Scientist: The target is the ascorbate-specific PTS system EIIA component from Micrococcales: MIHDILTPDRISVAESLTWEEAIRHAAAPLVADGSVLETYVDRVVQSVQEPDGTYMDLGFGVTLAHARPEAGALTTSLSILTLRQPTLLADAPDHPLSTVLFLAAADATSHQDALRELAAVLMDPQKRDVLTGASQAEDIIALFEAP

The starting minibinder is: SRKVTLEEREELIKELSKMRKAYYKAAAAKRKDGSAKGEVKRLHKEIVKYAKKEILVLADELEQVKESDTEEGDEIFLALANMALIGLEGEDLQ

Predicted complex (target, then binder):
């Protein structure tokens, strides 16, 4: 599923951003092509700022930035941003952020499928290193193709 | 996963965050000097039971993860627990 929605223009690397800038930068291609509304991105940022909003931190420097589809997820989509200089999710000292996985799931089935595919990558140390290591877009997309 | 209200989802996030913080501390103590083994075992079961009870995405995968003596293994377990919670949908309430 992810290999069909994840394209090179949705994968980016930046040098240094705040946590909010990183989320918005990751989301920008999805807003531009109409996959998500700006309200969806705003809701994600707001959720991070709410109590316990750092639950989106999966460890390994990875944040899974998401909101409910009613906030403006029009098409199931994923974008990925890697930061060369880590930042802190919600400015929280114990939540380092160097990889944003920005997920919009338009329905429950695609949501669950995306989570299972992302989990499989995160559980595999070699695949996790490719995901988080500022790799080329083609190598990141290949993580989600069937062998 | 099941649909929940936004208030129910916030409460579930709060409860998992408490269990995660407790697990993280107990697991670190276990790795350091073997203390807190019983607390790690209890919290591991509680987190799995919670995920199964609340019908979270990845609850079956989480149940299959064994207790670990490594930081990486403990982080994988907690990552799966958070991803299971992320799979919940909430409804907007007035």
């Amino acid at each position: 599923m992810i290999h069909d929605i994840l394209t090179p223009d949705r994968i980016s690397v930046a040098e240094s951003l705040t946590w909010e800038e990183a989320i918005r930068h990751a989301a920008a291609p999805l807003v531009a092509d109409g996959s998500v509304l700006e309200t969806y991105v705003d809701r994600v940022v707001q959720s991070v700022q709410e109590p316990d909003g750092t639950y989106m931190d999966l460890g390994f420097g990875v944040t899974l930035a998401h909101a409910r589809p009613e906030a403006g997820a029009l098409t199931t989509s994923l974008s990925i941003l890697t930061l060369r200089q880590p930042t802190l999710l919600a400015d929280a000292p114990d939540h380092p952020l160097s990889t944003v996985l920005f997920l919009a799931a338009a329905d429950a089935t695609s949501h669950q499928d995306a989570l299972r595919e992302l989990a499989a990558v995160l559980m595999d140390p070699q695949k996790r290193d490719v995901l988080t290591g500022a790799s080329q877009a083609e190598d990141i997309i290949a993580l989600f193709e069937a062998p | 996963s099941r649909k929940v209200t936004l208030e129910e989802r916030e409460e579930l996030i709060k409860e998992l965050s408490k269990m995660r913080k407790a697990y993280y501390k107990a697991a670190a103590a276990k790795r350091k000097d073997g203390s807190a083994k019983g607390e790690v075992k209890r919290l591991h079961k509680e987190i799995v039971k919670y995920a199964k009870k609340e019908i979270l995405v990845l609850a079956d995968e989480l149940e299959q993860v064994k207790e670990s003596d490594t930081e990486e293994g403990d982080e994988i377990f907690l990552a799966l627990a958070n991803m299971a919670l992320i799979g919940l949908e909430g409804e907007d309430l007035q």

Colleague: All structures and binding effects here are model predictions, not experimental findings.

Scientist: In the first round, where does the binder with Leu6Ala/Leu58Ala stand against the starting design?

Colleague: Behind it in predicted binding. Binder Leu6 rests against target Arg68, and binder Leu58, in a loop, against target Arg116 and Ala119. Neither alanine keeps a steady contact, probably because a methyl group cannot reach as far. The starting sequence remains the working design.

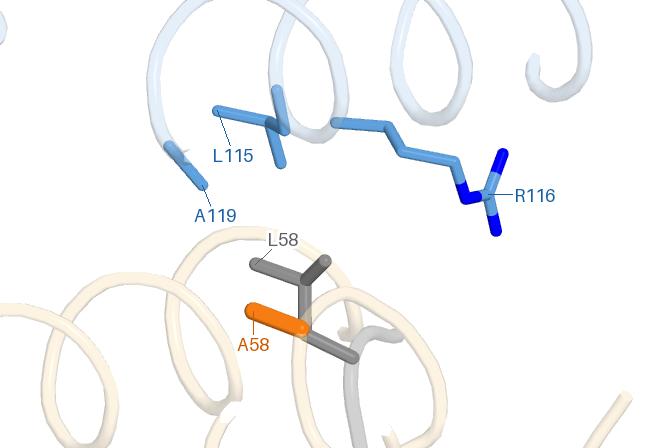
Binder Leu58Ala near target Leu115, Arg116 and Ala119, with the old side chain gray, the new one orange and target residues blue. Throughout, dashed lines are the polar contacts of just the one model drawn; a bond that most other predictions lack is treated as absent in the text.

Scientist: I need a binder at least as good as the working design. Does Arg9Phe/Ile86Glu clear that bar?

Colleague: No, it is predicted to fall far short, with no reliable bound arrangement. Originally, binder Arg9 hydrogen-bonds to target Tyr55, while Ile86, on the binder's fourth helix, nestles among target Tyr55, Leu64, His66 and Leu115. Burying a charge there would plausibly be costly, though phenylalanine also cannot make arginine's hydrogen bond.

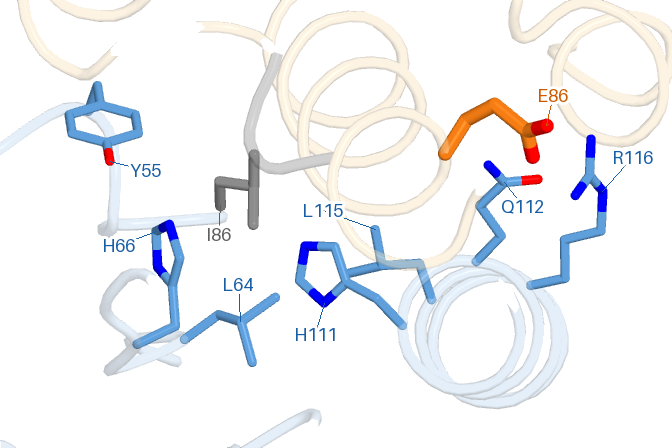
Binder Ile86Glu, overlaid on the earlier pose, with target Tyr55, Leu64, His66 and Leu115.

Scientist: What is the expected outcome of Ile13Leu/Ser17Leu?

Colleague: Probably unchanged binding. On the binder's first helix, position 13 loses its contact with target Tyr55, while Leu17 lies against Tyr55 and target Asp52, which the serine only grazes. The changes may offset each other, and neither is kept.

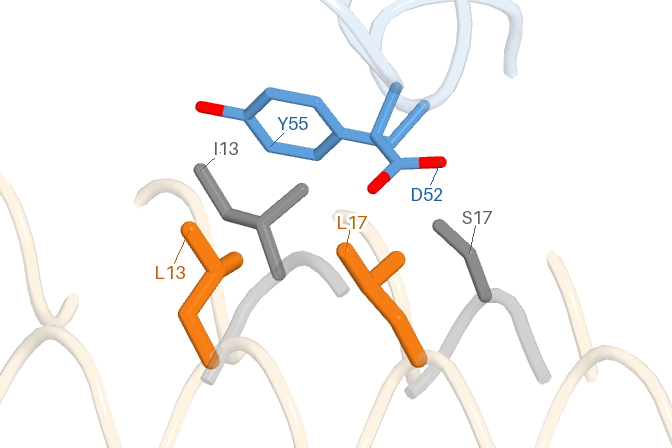
Binder Ile13Leu and Ser17Leu beside target Asp52 and Tyr55.

Scientist: Will Arg9Ser/Leu85Phe let the binder engage the target more strongly?

Colleague: No, less strongly, the predictions say. Binder Ser9 lacks arginine's hydrogen bond to target Tyr55, and Phe85 loses leucine's light touch on that ring. Neighboring Ile86 also gives up its contact with target Leu115 and its backbone hydrogen bond to target His111, so the harm may spread beyond the mutated sites.

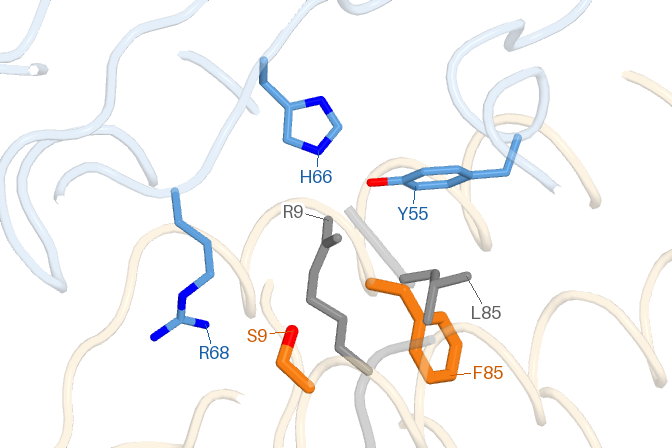
Binder Arg9Ser and Leu85Phe with target Tyr55, His66 and Arg68.

Scientist: Is Val57Ile/Glu72Phe a gain or a loss?

Colleague: Seemingly a large loss, as the model cannot place the binder with confidence. In the working design, binder Val57 sits against target Gln112, and binder Glu72 forms a salt bridge with target Arg128. Isoleucine may crowd the loop, and phenylalanine cannot pair with a charge, but this round cannot separate the two.

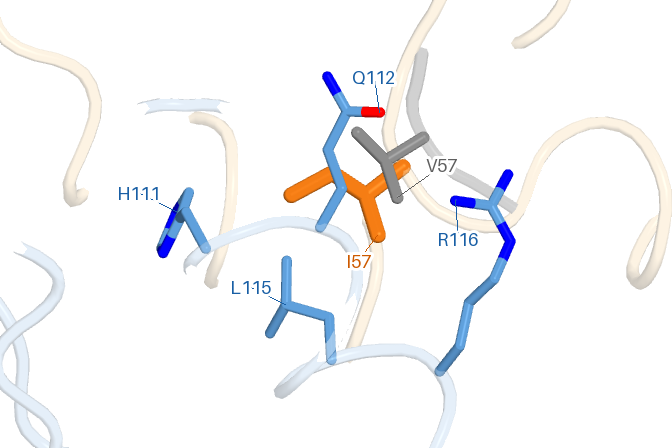
Binder Val57Ile, overlaid on the earlier pose, near target His111, Gln112, Leu115 and Arg116.

Scientist: Does Glu61Lys/Met83Tyr disrupt association with the target?

Colleague: Yes, severely in the prediction, which yields no trustworthy complex. Binder Glu61 pairs with target Arg116, which a lysine would tend to repel. Binder Met83 fits among target Leu58, Leu115, Leu118 and Ala119, a hydrophobic pocket that may not accept a rigid ring with a hydroxyl.

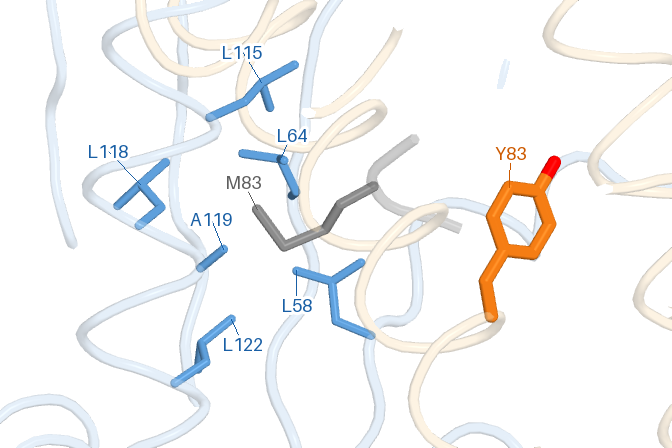
Binder Met83Tyr, overlaid on the earlier pose, among target Leu58, Leu115, Leu118 and Ala119.

Scientist: Where does Ser1Pro/Met83Ile stand relative to the working design?

Colleague: Far behind in modelled binding. Binder Ser1 only brushes target Gln112, so Pro1 gives up little visible contact. Ile83 still meets target Leu58, Leu115 and Ala119 but misses Leu118, and the binder's first helix loses contacts with target Tyr55 and Arg68. I infer that the pocket prefers methionine's long, flexible chain, although neither replacement at 83 comes alone.

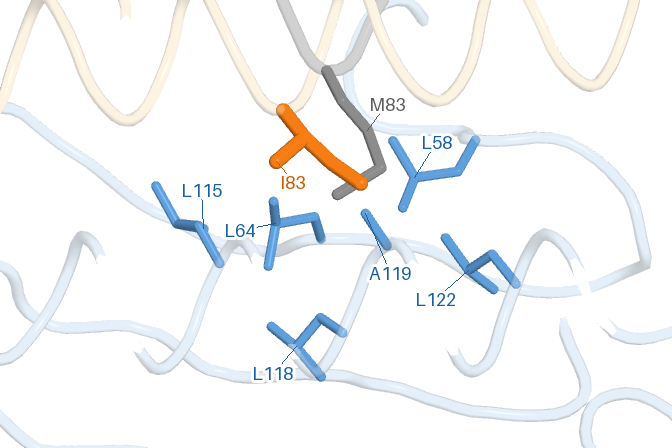
Binder Met83Ile among target Leu58, Leu115, Leu118 and Ala119.

Scientist: Does Glu75Lys/Ile76Leu at least match the working design?

Colleague: Yes, and it is predicted to surpass it. Both original residues, on the binder's fourth helix, lean on target Phe60. Lys75 keeps that contact, while Leu76 reaches target Leu122 and Met123 instead. Leucine branches farther from the backbone than isoleucine, which may suit this hydrophobic patch, though the charge reversal could also contribute. Both mutations enter the working design.

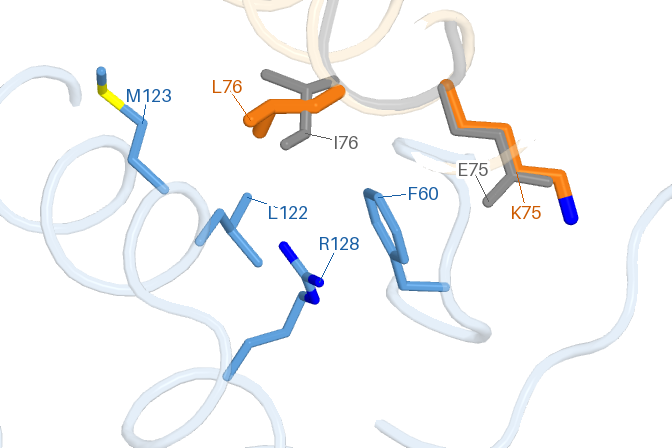
Binder Glu75Lys and Ile76Leu with target Phe60, Leu122, Met123 and Arg128.

Scientist: What should I expect from Glu89Asp/Asp92Glu?

Colleague: Probably no change in binding. Binder Asp89 preserves glutamate's hydrogen bonds to target Tyr55 and His66, though it now rests on the histidine instead of the tyrosine. Binder Asp92 has no steady partner in the working design, and Glu92 merely skims target Arg68. Either acid seems to serve, and the working design stays.

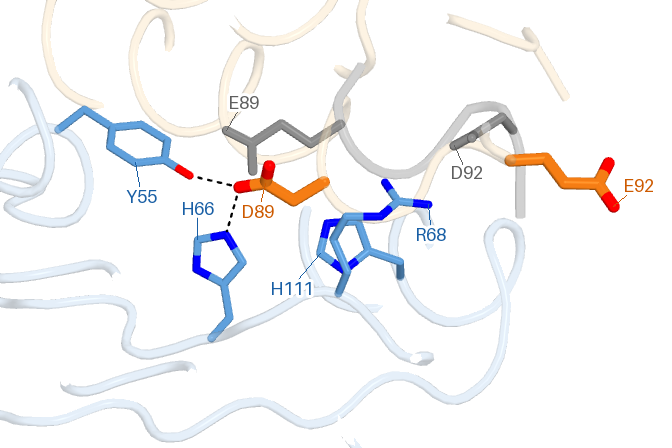
Binder Glu89Asp and Asp92Glu near target Tyr55, His66 and Arg68.

Scientist: Will Lys75Phe/Leu93Gln give a stronger hold?

Colleague: No, a much weaker one is predicted. Binder Phe75 extends lysine's contact with target Phe60 to target Leu58 and Gly59, while position 93 trades a faint touch on target Arg68 for one on Glu70. However, binder Met83 loses target Leu58, and binder Asn82 and Ile86 lose contacts with target Tyr55. The ring may gain its place at the expense of the rest of the helix.

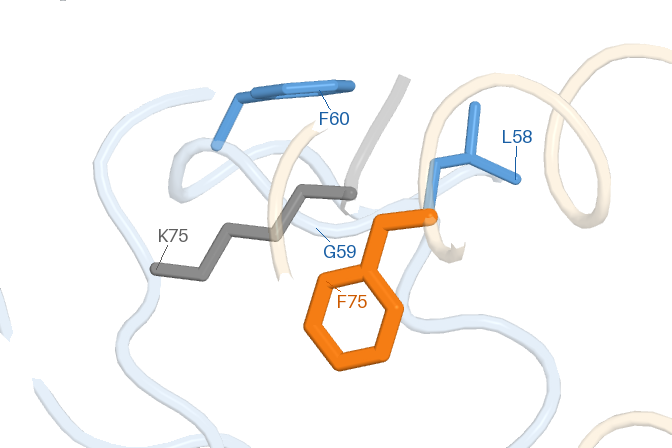
Binder Lys75Phe against target Leu58, Gly59 and Phe60.

Scientist: Would you call Val57His/Gly87Arg a gain or a loss?

Colleague: A large loss, by the predictions. Binder Val57 now touches target Gln112 and Arg116, and histidine keeps only Arg116. Arg87, like the glycine, makes only glancing contact around target His111 and Leu115. Binder Leu58 loses target Ala119, and Ile86 its backbone bond to His111, suggesting that extra bulk at one or both sites disturbs the fit.

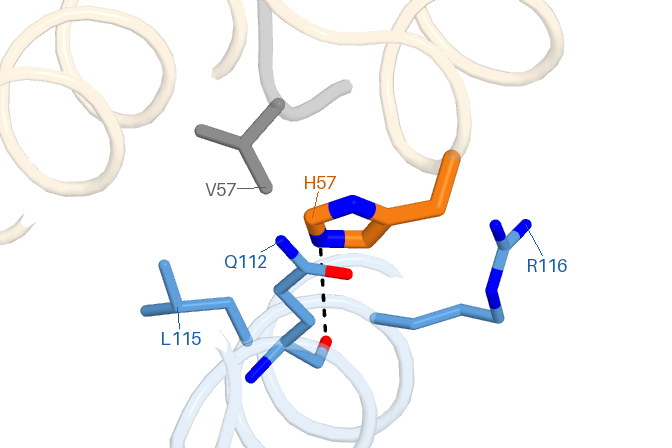
Binder Val57His near target Gln112, Leu115 and Arg116, with the old binder overlaid on the new pose.

Scientist: Does Arg9Trp/Ala79Tyr disrupt association?

Colleague: Yes, greatly, according to the model, and the binder sits differently. Binder Trp9 lies on target Leu64 and His66, whereas Arg9 is near the like-charged target Arg68. Binder Ala79 touches target Leu58, and tyrosine adds target Gly59, Phe60, Leu122 and Arg128. These contacts belong to an altered pose, perhaps because the original has no room for such rings.

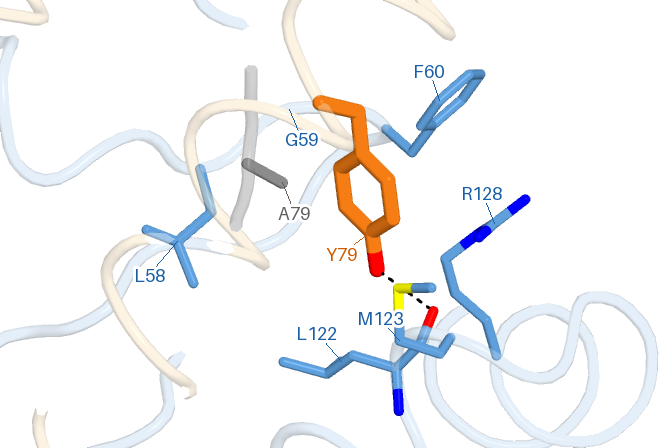
Binder Ala79Tyr with target Leu58, Gly59, Phe60, Leu122 and Arg128.

Scientist: How does Leu76Ala/Glu91Asn compare with the working design?

Colleague: It is predicted to trail far behind. Binder Asn91 retains glutamate's hydrogen bond to target Gln112. Binder Ala76 keeps target Met123 but loses Leu122, and binder Leu58 and Leu80 both come away from target Ala119. An underfilled hydrophobic patch seems the likelier cause.

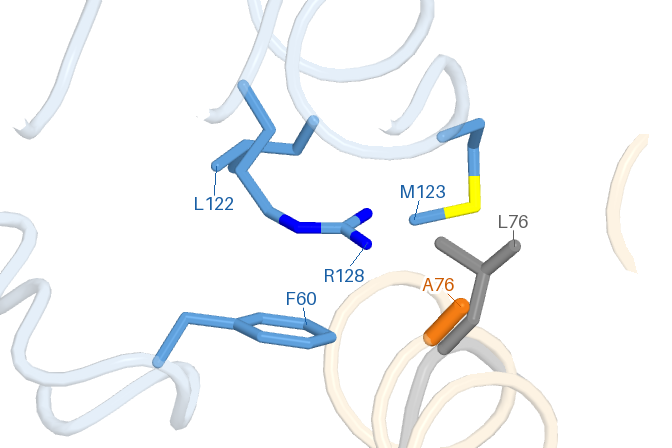
Binder Leu76Ala near target Phe60, Leu122 and Met123.

Scientist: Is Lys75Tyr/Leu80Tyr at least as good as the working design?

Colleague: No, its computed binding falls far short. Binder Tyr75 adds target Gly59 to the Phe60 contact, and Tyr80 meets target Ala119 and Met123 just as leucine does. The binder's first helix gains contacts, but Ile86 loses its backbone bond to target His111. As with Phe75, aromatic bulk may unsettle the fourth helix.

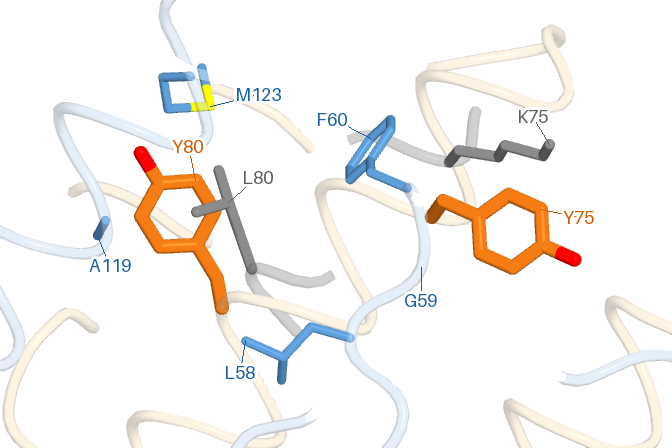
Binder Lys75Tyr and Leu80Tyr with target Gly59, Phe60, Ala119 and Met123.

Scientist: What is the expected outcome of His44Lys/Glu91Met?

Colleague: Probably improved binding, and both join the working design. Neither histidine nor lysine at binder position 44 steadily touches the target. Binder Met91 gives up the hydrogen bond to target Gln112 and just grazes target Ala108, so the local contacts do not explain the gain. It may arise elsewhere: binder Arg9 and Glu10 form salt bridges with target Glu70 and Arg68, respectively, and binder Arg20 settles against target Tyr55.

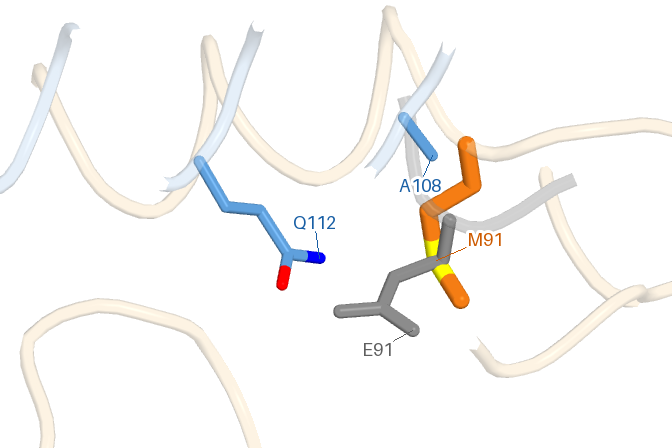
Binder Glu91Met near target Ala108 and Gln112.

Scientist: Will Gln64Met/Glu72Ser make the binder engage more strongly?

Colleague: No, about as strongly in the prediction, so neither is kept. Binder position 64 makes slight contact with target Met123 either way. Binder Ser72 loses the salt bridge to target Arg128, while binder Glu89 trades its Tyr55 contacts for a salt bridge with target Arg68. The Arg128 pairing appears dispensable here, so its loss alone may not explain the Val57Ile/Glu72Phe result.

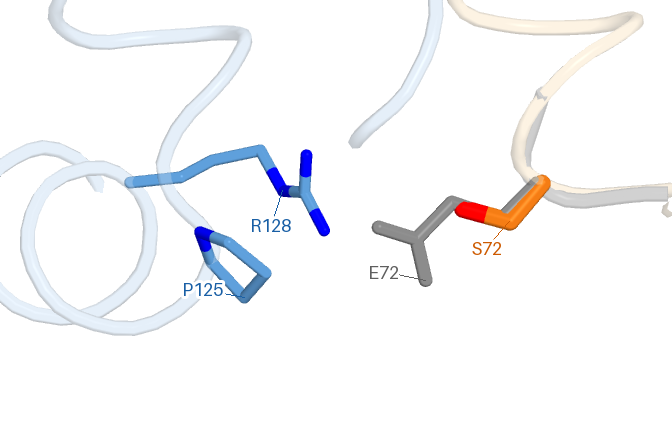
Binder Glu72Ser near target Pro125 and Arg128.

Scientist: Which design comes out best overall?

Colleague: The one carrying His44Lys/Glu75Lys/Ile76Leu/Glu91Met, predicted to bind far better than the start, with a confidently modelled interface. Its sequence is: SRKVTLEEREELIKELSKMRKAYYKAAAAKRKDGSAKGEVKRLKKEIVKYAKKEILVLADELEQVKESDTEEGDKLFLALANMALIGLEGMDLQ

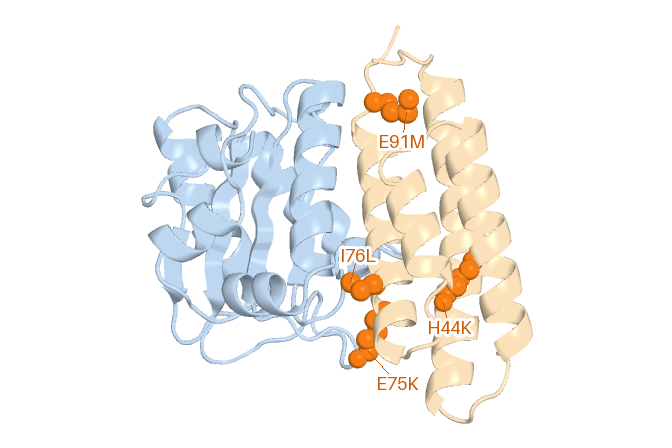
The final complex, with the target pale blue, the binder pale orange and side chains that differ from the start as orange spheres.

Scientist: What does this target want from a binder?

Colleague: The predictions favor a closely fitted hydrophobic face on the binder's fourth helix, though paired mutations leave each individual preference an inference. That means flexible Met83 in the pocket around target Leu115 and Leu118, aliphatic Ile86 by target Tyr55 and Leu64, Leu76 and Leu80 at target Met123, and small Ala79 against target Leu58. Binder Val57 and Leu58 add packing along target Gln112, Arg116 and Ala119.

Around that core, they favor polar support: binder Asn82 bonding to the target backbone, an acid at 89 for target Tyr55 and His66, Lys75 alongside target Phe60, and binder Arg9 and Glu10 facing target Glu70 and Arg68. They argue against aromatic rings at binder positions 9, 75, 79, 80 and 83, a charge at 86, extra bulk at 57 or 87, and trimming Leu58 or Leu76 to alanine.